# Mutating a minibinder against a Vitrella PARP domain

The target is a PARP catalytic domain-containing protein from Vitrella brassicaformis.

Target sequence: MIAYHQTDEKSAKNIYHRGVDISLCQPYIAGKGFYTTSREDYTHHKAHNRGFMVKLGLRLGRARIFDEDGRGRARARGPLNEPLDGERLKAMGYDSVIVAYTNFLEYIIYEGARAVPLDWYPYPRQRH

Starting binder: MPEAMRRFIEVLKDVVRENLGGNQEILNRILKIAEDESVPSEKRIDSGGDVLEKEVIKAQLKKE

Folding the sequences together gives this model.
Amino acid sequence: MIAYHQTDEKSAKNIYHRGVDISLCQPYIAGKGFYTTSREDYTHHKAHNRGFMVKLGLRLGRARIFDEDGRGRARARGPLNEPLDGERLKAMGYDSVIVAYTNFLEYIIYEGARAVPLDWYPYPRQRH
Amino acid sequence: MPEAMRRFIEVLKDVVRENLGGNQEILNRILKIAEDESVPSEKRIDSGGDVLEKEVIKAQLKKE
Repeated sequence: MIAYHQTDEKSAKNIYHRGVDISLCQPYIAGKGFYTTSREDYTHHKAHNRGFMVKLGLRLGRARIFDEDGRGRARARGPLNEPLDGERLKAMGYDSVIVAYTNFLEYIIYEGARAVPLDWYPYPRQRH
Repeated sequence: MPEAMRRFIEVLKDVVRENLGGNQEILNRILKIAEDESVPSEKRIDSGGDVLEKEVIKAQLKKE
């Protein structure tokens, strides 16, 4: 999956050169994990830090899909309003989470090796 | 070959194997997009990524 993560310059540089470190991530709606979007332009309102983009290839493995209310889309079950973590997902047979919004997907991974950095750059992109 | 394209192709192969049952038709379709030298490399990655996203989401919804 192609995915995007917006952050500050130092963090983007570290992710690009050293990879994703889950131990540095904060917990949010899908627990402690690395949060990305399927679309570059949907990172801005969700990012806690801004200024640089990391473009990644993700190996999601078996993904559990939820809608933005934390309810499963189609056949996934359970709300996202309860804390999730990688151990609970693995016990349920999943490696990652997809949150389906109207215009984009959010991808959450719980193992840094699932992300392959492809590029990093200032965001918004410079016009020249 | 750019480093980003090489890494994309590695991820593509892994995702097709893990999420799409090694579906050779889908893999070959995306490889054709990625190997089209008449298109800039970043656009090839983005276009190939769009196809991959649609196929993986479709496959995940069917497993429910």

All structures and binding effects here are computed, with none measured in the lab.

## Anchor points on helices 1 and 3

Q: If the binder carries Arg7Ser, would you call it stronger or weaker?

A: Much weaker, by prediction. In helix 1, Arg7 lies against the target's Val116 and hydrogen-bonds to the backbone of its Pro117. Serine is probably too short for either job, and the mutant cannot be placed reliably on the target.

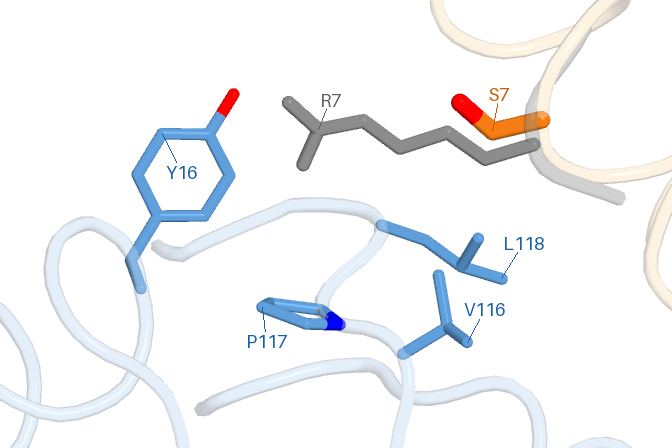
Arg7Ser overlaid on the earlier pose near target Val116 and Pro117, with the old side chain gray, the new one orange and target residues blue. Here and below, any dashes link polar atoms that lie close in one sampled model; the text follows the consensus of the predictions, so the two can differ.

Q: Is binding preserved, improved or reduced following Glu53Ile?

A: Predicted binding is sharply reduced. Glu53, in helix 3, rests on the target's Met1 and Leu105, salt-bridges to its Arg39 and hydrogen-bonds to its Tyr107. Isoleucine offers hydrophobic surface but cannot make the polar links, which may be why no dependable pose emerges.

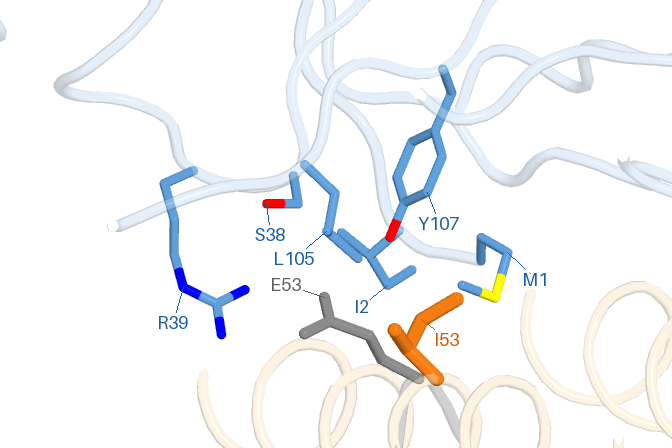
Glu53Ile overlaid on the earlier pose, with target Met1, Arg39, Leu105 and Tyr107.

Q: Would Glu42Tyr with Gly49Trp compromise the binder's hold?

A: Yes, severely, according to the prediction. Both sit in helix 3, where Glu42 pairs with the target's Arg125 and Gly49 grazes its Ile2. The mutant's placement is uncertain; the lost charge, the bulky tryptophan or both could be responsible.

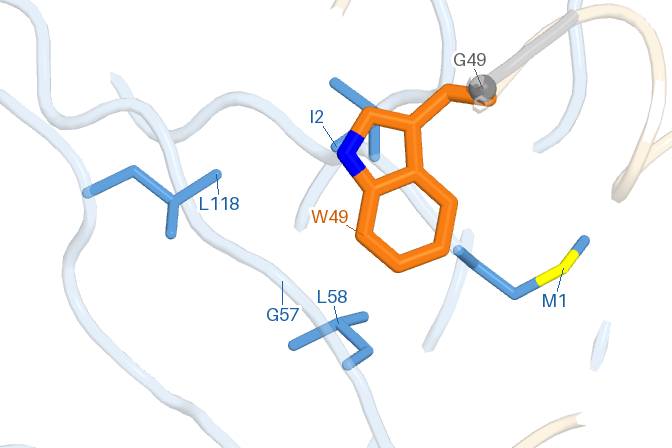
Gly49Trp overlaid on the earlier pose, with target Met1, Ile2 and Leu118.

Q: Would Asp46Glu bind better or worse than the incumbent, the best design so far?

A: Far worse, as modelled. Asp46 in helix 3 forms a salt bridge with the target's Lys55. Glutamate keeps the charge and adds one carbon, yet the pose becomes unreliable, suggesting that reach matters as well as charge.

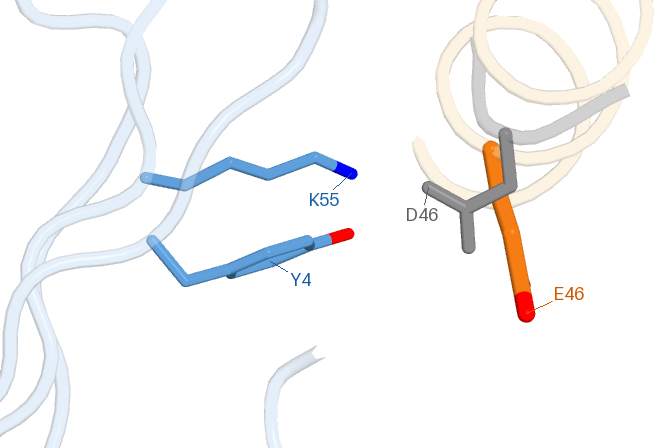
Asp46Glu with target Tyr4 and Lys55.

## Helix 1 and the strands beneath it

Q: Do Val11Tyr and Glu64Gln together make a stronger or weaker binder?

A: Weaker, the prediction says. Val11 sits on the target's Gly57 and Val116. Tyrosine keeps both, adds its Leu58 and Arg59, and hydrogen-bonds to the backbone of its Met1 and Leu58. At the binder's tail, Gln64 gives up Glu64's contact with target Ala74 and Arg75.

Other contacts shift too. Binder Arg7 leaves target Val116 for Tyr16 and Leu118, binder Asp14 loses its salt bridge to target Arg59, and binder Ile45 comes off target Ile2. Local gains may be paid for elsewhere, though the two mutations cannot be separated.

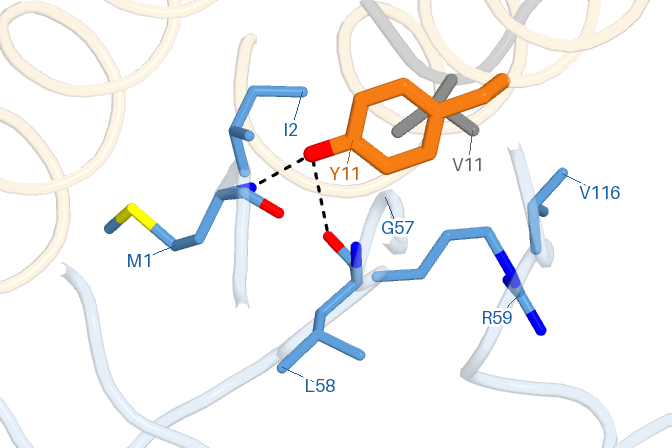
Val11Tyr with target Met1, Gly57, Leu58, Arg59 and Val116.

Q: Is binding preserved, improved or reduced by Ala4Thr plus Gly49Ser?

A: Greatly reduced, in the model. Ala4 in helix 1 just brushes the target's Leu118, as Gly49 does its Ile2. Both replacements are larger and polar, and the complex is no longer well defined. Position 49 may lack room even for serine, but it never changes alone.

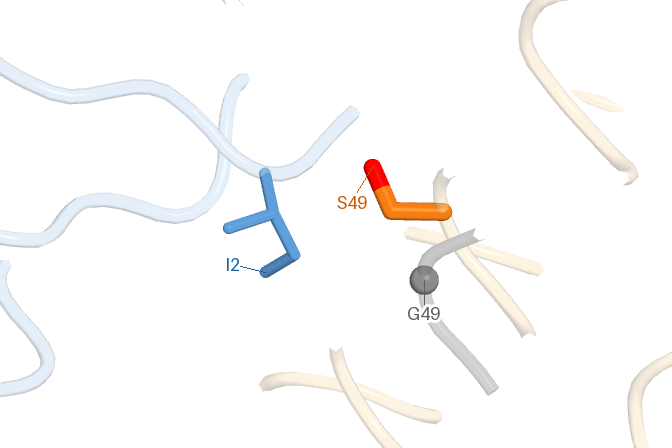
Gly49Ser with target Ile2.

Q: Is Arg7Lys likely to compromise the hold on the target?

A: Yes, the expected hold is far looser, with no trustworthy pose. Lysine keeps the positive charge but lacks arginine's flat guanidinium group. Taken with the serine mutant, this suggests that meeting the target's Val116 and Pro117 depends on arginine's shape and hydrogen bonding.

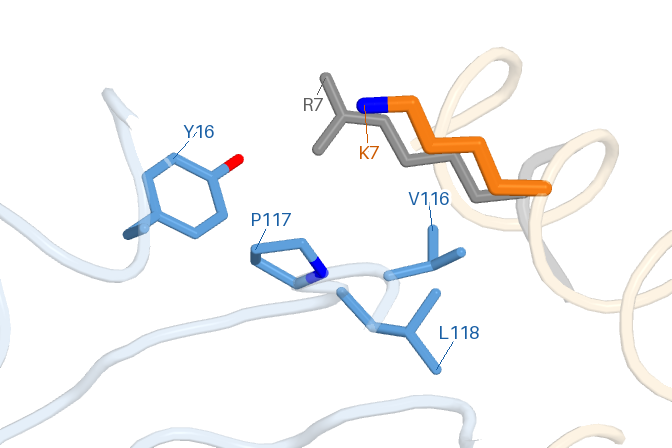
Arg7Lys with target Tyr16, Val116, Pro117 and Leu118.

Q: Would Ala4Pro with Phe8Tyr bind better or worse than the incumbent?

A: It is predicted to bind far worse, and its position on the target is unclear. Phe8 in helix 1 leans on the target's Ile2, where tyrosine would bring a hydroxyl into a hydrophobic contact. Proline could distort the start of the helix beside target Leu118. Either might be to blame.

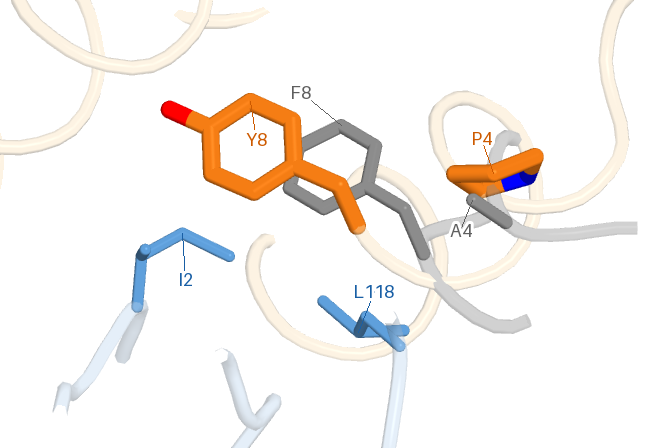
Phe8Tyr and Ala4Pro with target Ile2 and Leu118.

Q: With Asp14Glu, would you call the binder stronger or weaker?

A: Much weaker, as computed. Asp14 in helix 1 lies against Arg59 in a target loop and forms a salt bridge with it. Glutamate does the same, so the contacts do not explain the drop.

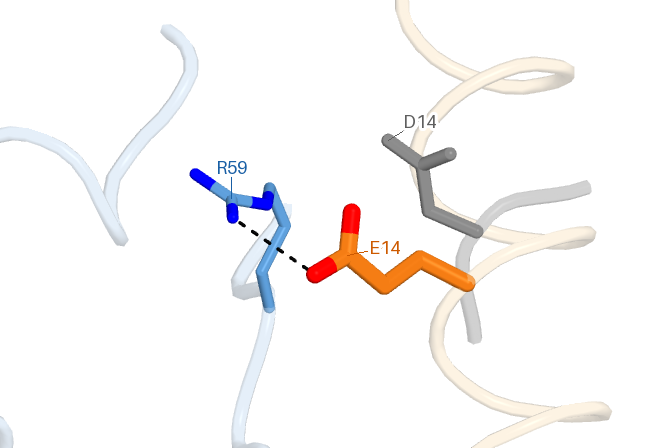
Asp14Glu with target Arg59.

## Along helix 3

Q: Does Asp50Asn preserve, improve or reduce binding?

A: It reduces predicted binding substantially. Asp50 only skims the target's Arg39, and asparagine makes no lasting contact. So small a change in contact hardly accounts for the result, although a negative charge can attract arginine without touching it closely.

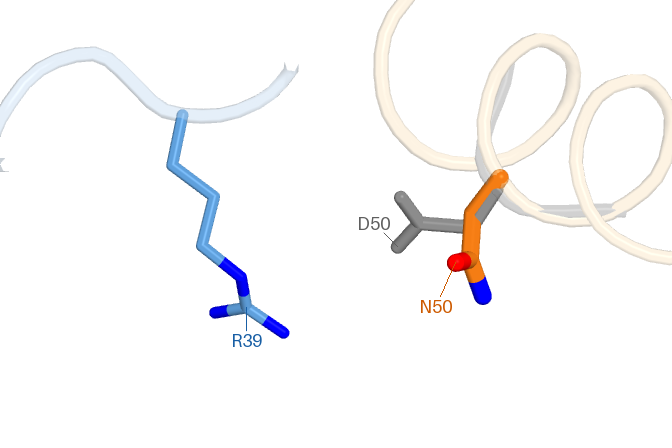
Asp50Asn with target Arg39.

Q: Would Phe8Leu together with Gln60His compromise the hold?

A: Yes, the modelled hold suffers badly. Phe8 covers the target's Ile2, while Gln60, late in helix 3, rests on its Ile65. Leucine shrinks the first side chain and histidine puts a ring on the second. No convincing pose results, and neither mutation can be singled out.

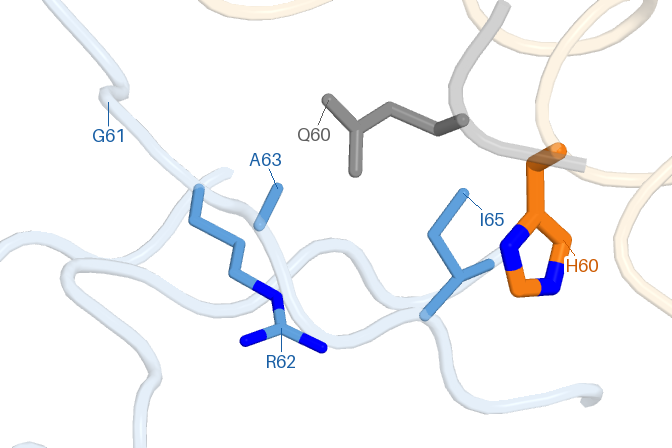
Gln60His with target Gly61, Arg62, Ala63 and Ile65.

Q: Would Leu52Val bind better or worse than the incumbent?

A: Far worse, by prediction, and without a settled pose. Leu52 makes only light contact with the target's Met1. Valine is shorter and branches next to the backbone, which suits helices less well, so the cost may lie in reach or in the binder's own fold.

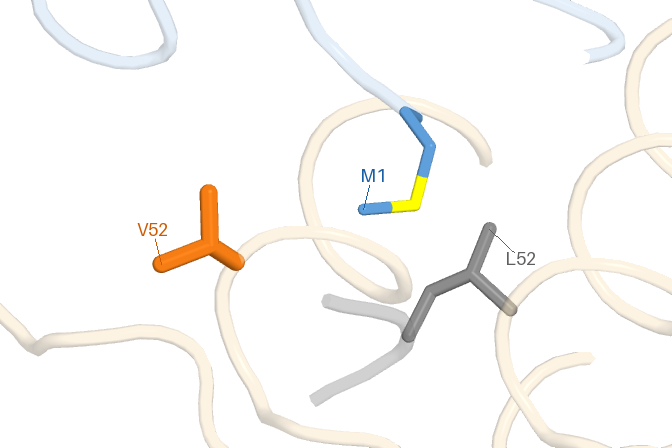
Leu52Val overlaid on the earlier pose, with target Met1.

Q: If Gln60Glu and Lys62Ala are made together, is the binder stronger or weaker?

A: Stronger, as modelled, and this mutant becomes the incumbent. Glu60 rests on the target's Ile65 just as glutamine does, and neither lysine nor alanine at binder position 62 holds a steady contact. The contacts therefore leave the gain unexplained. Both mutations make the binder more negative, which might suit the target's nearby arginines, but the credit belongs to the pair.

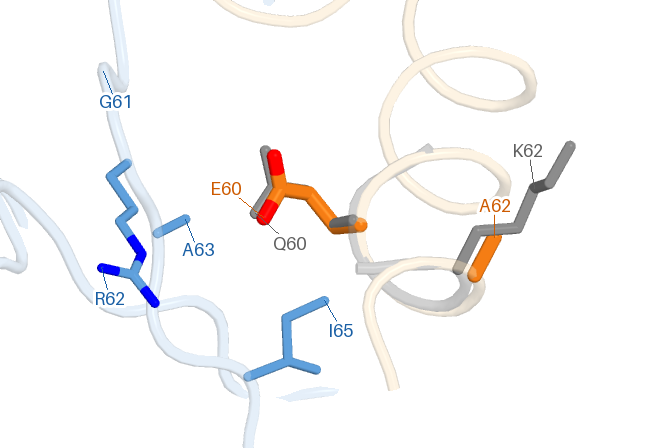
Gln60Glu and Lys62Ala with target Gly61, Arg62, Ala63 and Ile65.

Q: Is binding preserved, improved or reduced following Glu60Asp?

A: Reduced, in the prediction, so Glu60 stays. Aspartate still touches the target's Ile65, but the neighboring binder residue Leu61 loses its contact there. With charge unchanged, the shorter side chain or aspartate's poorer fit in helices may unsettle this end.

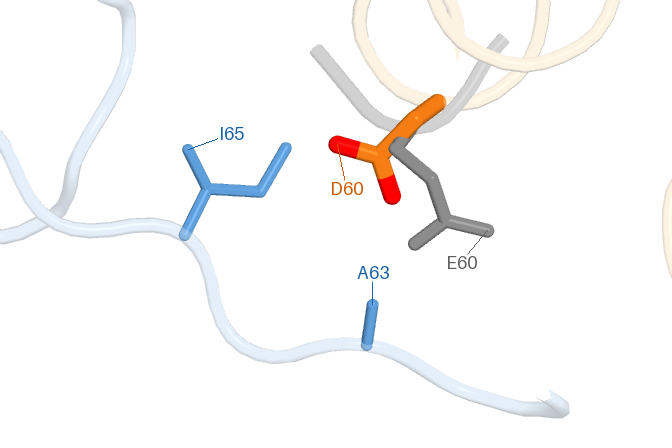
Glu60Asp with target Ala63 and Ile65.

## The target's Gly61 loop and the face of helix 3

Q: Would Glu18Val compromise the binder's hold?

A: Unlikely; the predicted hold tightens, and Val18 joins Glu60 and Ala62 in the incumbent. Glu18 in helix 1 makes only glancing contact with the target's Arg59, Gly61 and Arg114, whereas valine settles onto Gly61. Binder Val11 also gains target Leu58, while binder Glu53 loses its hydrogen bond to target Tyr107. A compact nonpolar group seems to suit the exposed glycine backbone better than a loosely engaged acid.

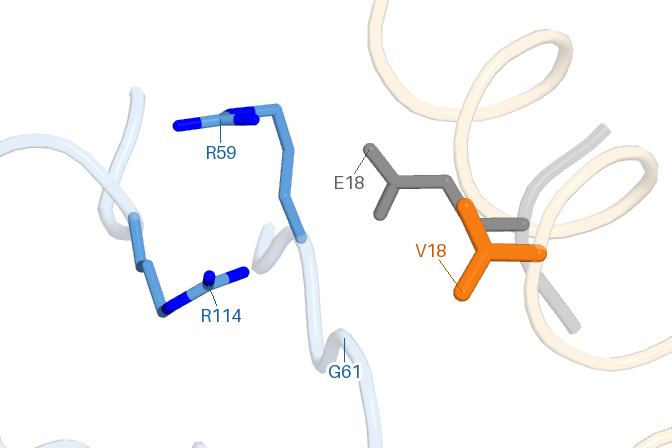
Glu18Val with target Arg59, Gly61 and Arg114.

Q: Would Ile57Gly bind better or worse than the incumbent?

A: Far worse, as computed. Ile57 in helix 3 nestles against the target's Ile98 and Leu105, and glycine keeps neither contact. Binder Glu53 picks up a hydrogen bond to target Ser38, but binder Asp14 loses its salt bridge to target Arg59. Uncovering the hydrophobic patch is the likely cost, perhaps along with a floppier helix.

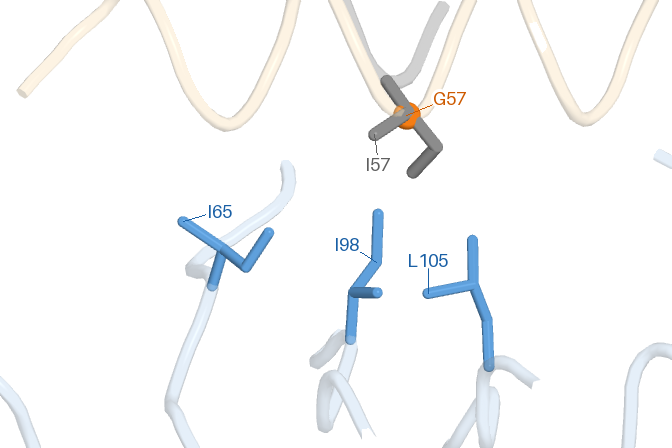
Ile57Gly with target Ile65, Ile98 and Leu105.

Q: Would you call the Ile45Asn, Asp46Phe double mutant stronger or weaker?

A: Much weaker, by prediction. Ile45 in helix 3 contacts the target's Ile2, and Asp46 pairs with its Lys55. The mutations put a polar group at the hydrophobic contact and an uncharged ring at the salt bridge. Either mismatch could explain why the model cannot seat the binder with confidence.

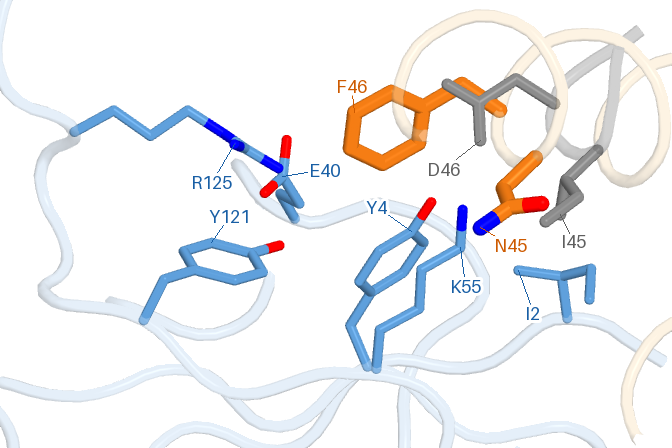
Asp46Phe and Ile45Asn with target Ile2, Tyr4 and Lys55.

Q: Is binding preserved, improved or reduced with Val56Met?

A: Predicted binding falls steeply, and the pose is in doubt. Val56 in helix 3 sits against the target's Met1. Methionine is also hydrophobic but longer and more flexible, so this spot probably selects for size and shape.

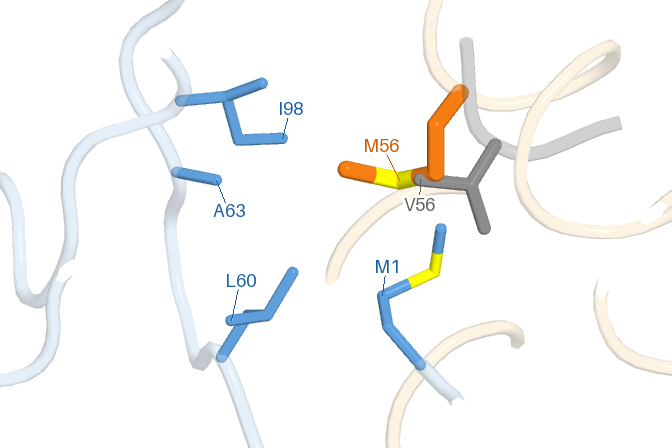
Val56Met with target Met1, Leu60, Ala63 and Ile98.

Q: Would Ala4Glu combined with Glu53Ala compromise the hold?

A: Yes, it is expected to loosen. Where Ala4 only brushes the target's Leu118, Glu4 lies against it and salt-bridges to target Lys55, but also approaches the like-charged target Asp119. Ala53 gives up glutamate's packing with target Met1 and Leu105, merely grazing Met1 and Tyr107. Binder Val11 also loses target Leu58. The new salt bridge apparently cannot offset these costs, whose individual shares are unknown.

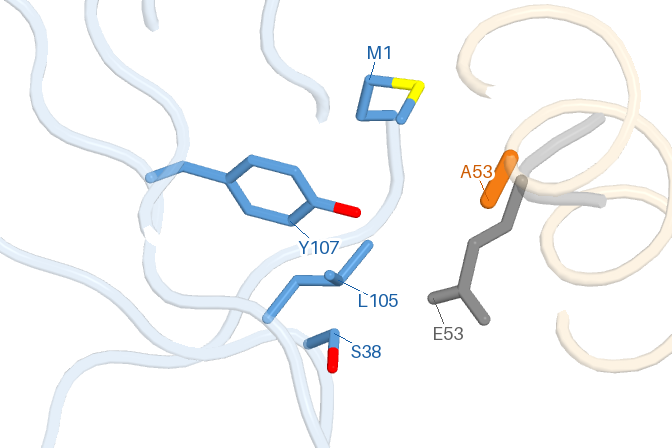
Glu53Ala with target Met1, Ser38, Leu105 and Tyr107.

## The whole interface

The best design carries Glu18Val, Gln60Glu and Lys62Ala. It is predicted to bind far better than the starting binder, with a confidently modelled interface.

Final binder: MPEAMRRFIEVLKDVVRVNLGGNQEILNRILKIAEDESVPSEKRIDSGGDVLEKEVIKAELAKE

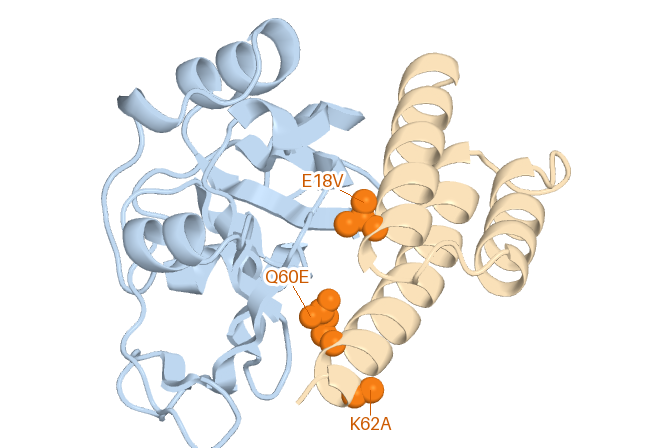
The final complex, with the target pale blue, the binder pale orange and side chains that differ from the start as orange spheres.

The predictions favor a closely fitted hydrophobic face over the target's strands. Binder Phe8 and Ile45 cover target Ile2, and binder Val11 lies on target Gly57, Leu58 and Val116. Binder Leu52, Glu53 and Val56 gather around target Met1, binder Ile57 meets target Ile98 and Leu105, and binder Leu61 meets target Ile65.

Around that face, they favor specific polar side chains on the binder: arginine at 7 for target Val116 and Pro117, aspartate at 14 for target Arg59, aspartate at 46 for target Lys55, and aspartate at 50. At the target's Gly61, valine at binder position 18 is preferred, beside a backbone hydrogen bond from binder Asn19. Glutamate at 60 and alanine at 62 are favored as a pair.

They argue against shrinking binder Leu52 or Ile57, lengthening Val56, replacing Glu53 with a nonpolar residue and, less certainly, enlarging Gly49 or Val11. Keeping a charge is no guarantee either: Arg7Lys, Asp14Glu, Asp46Glu and Glu60Asp all lower predicted binding, so this target appears to select for length and shape as well.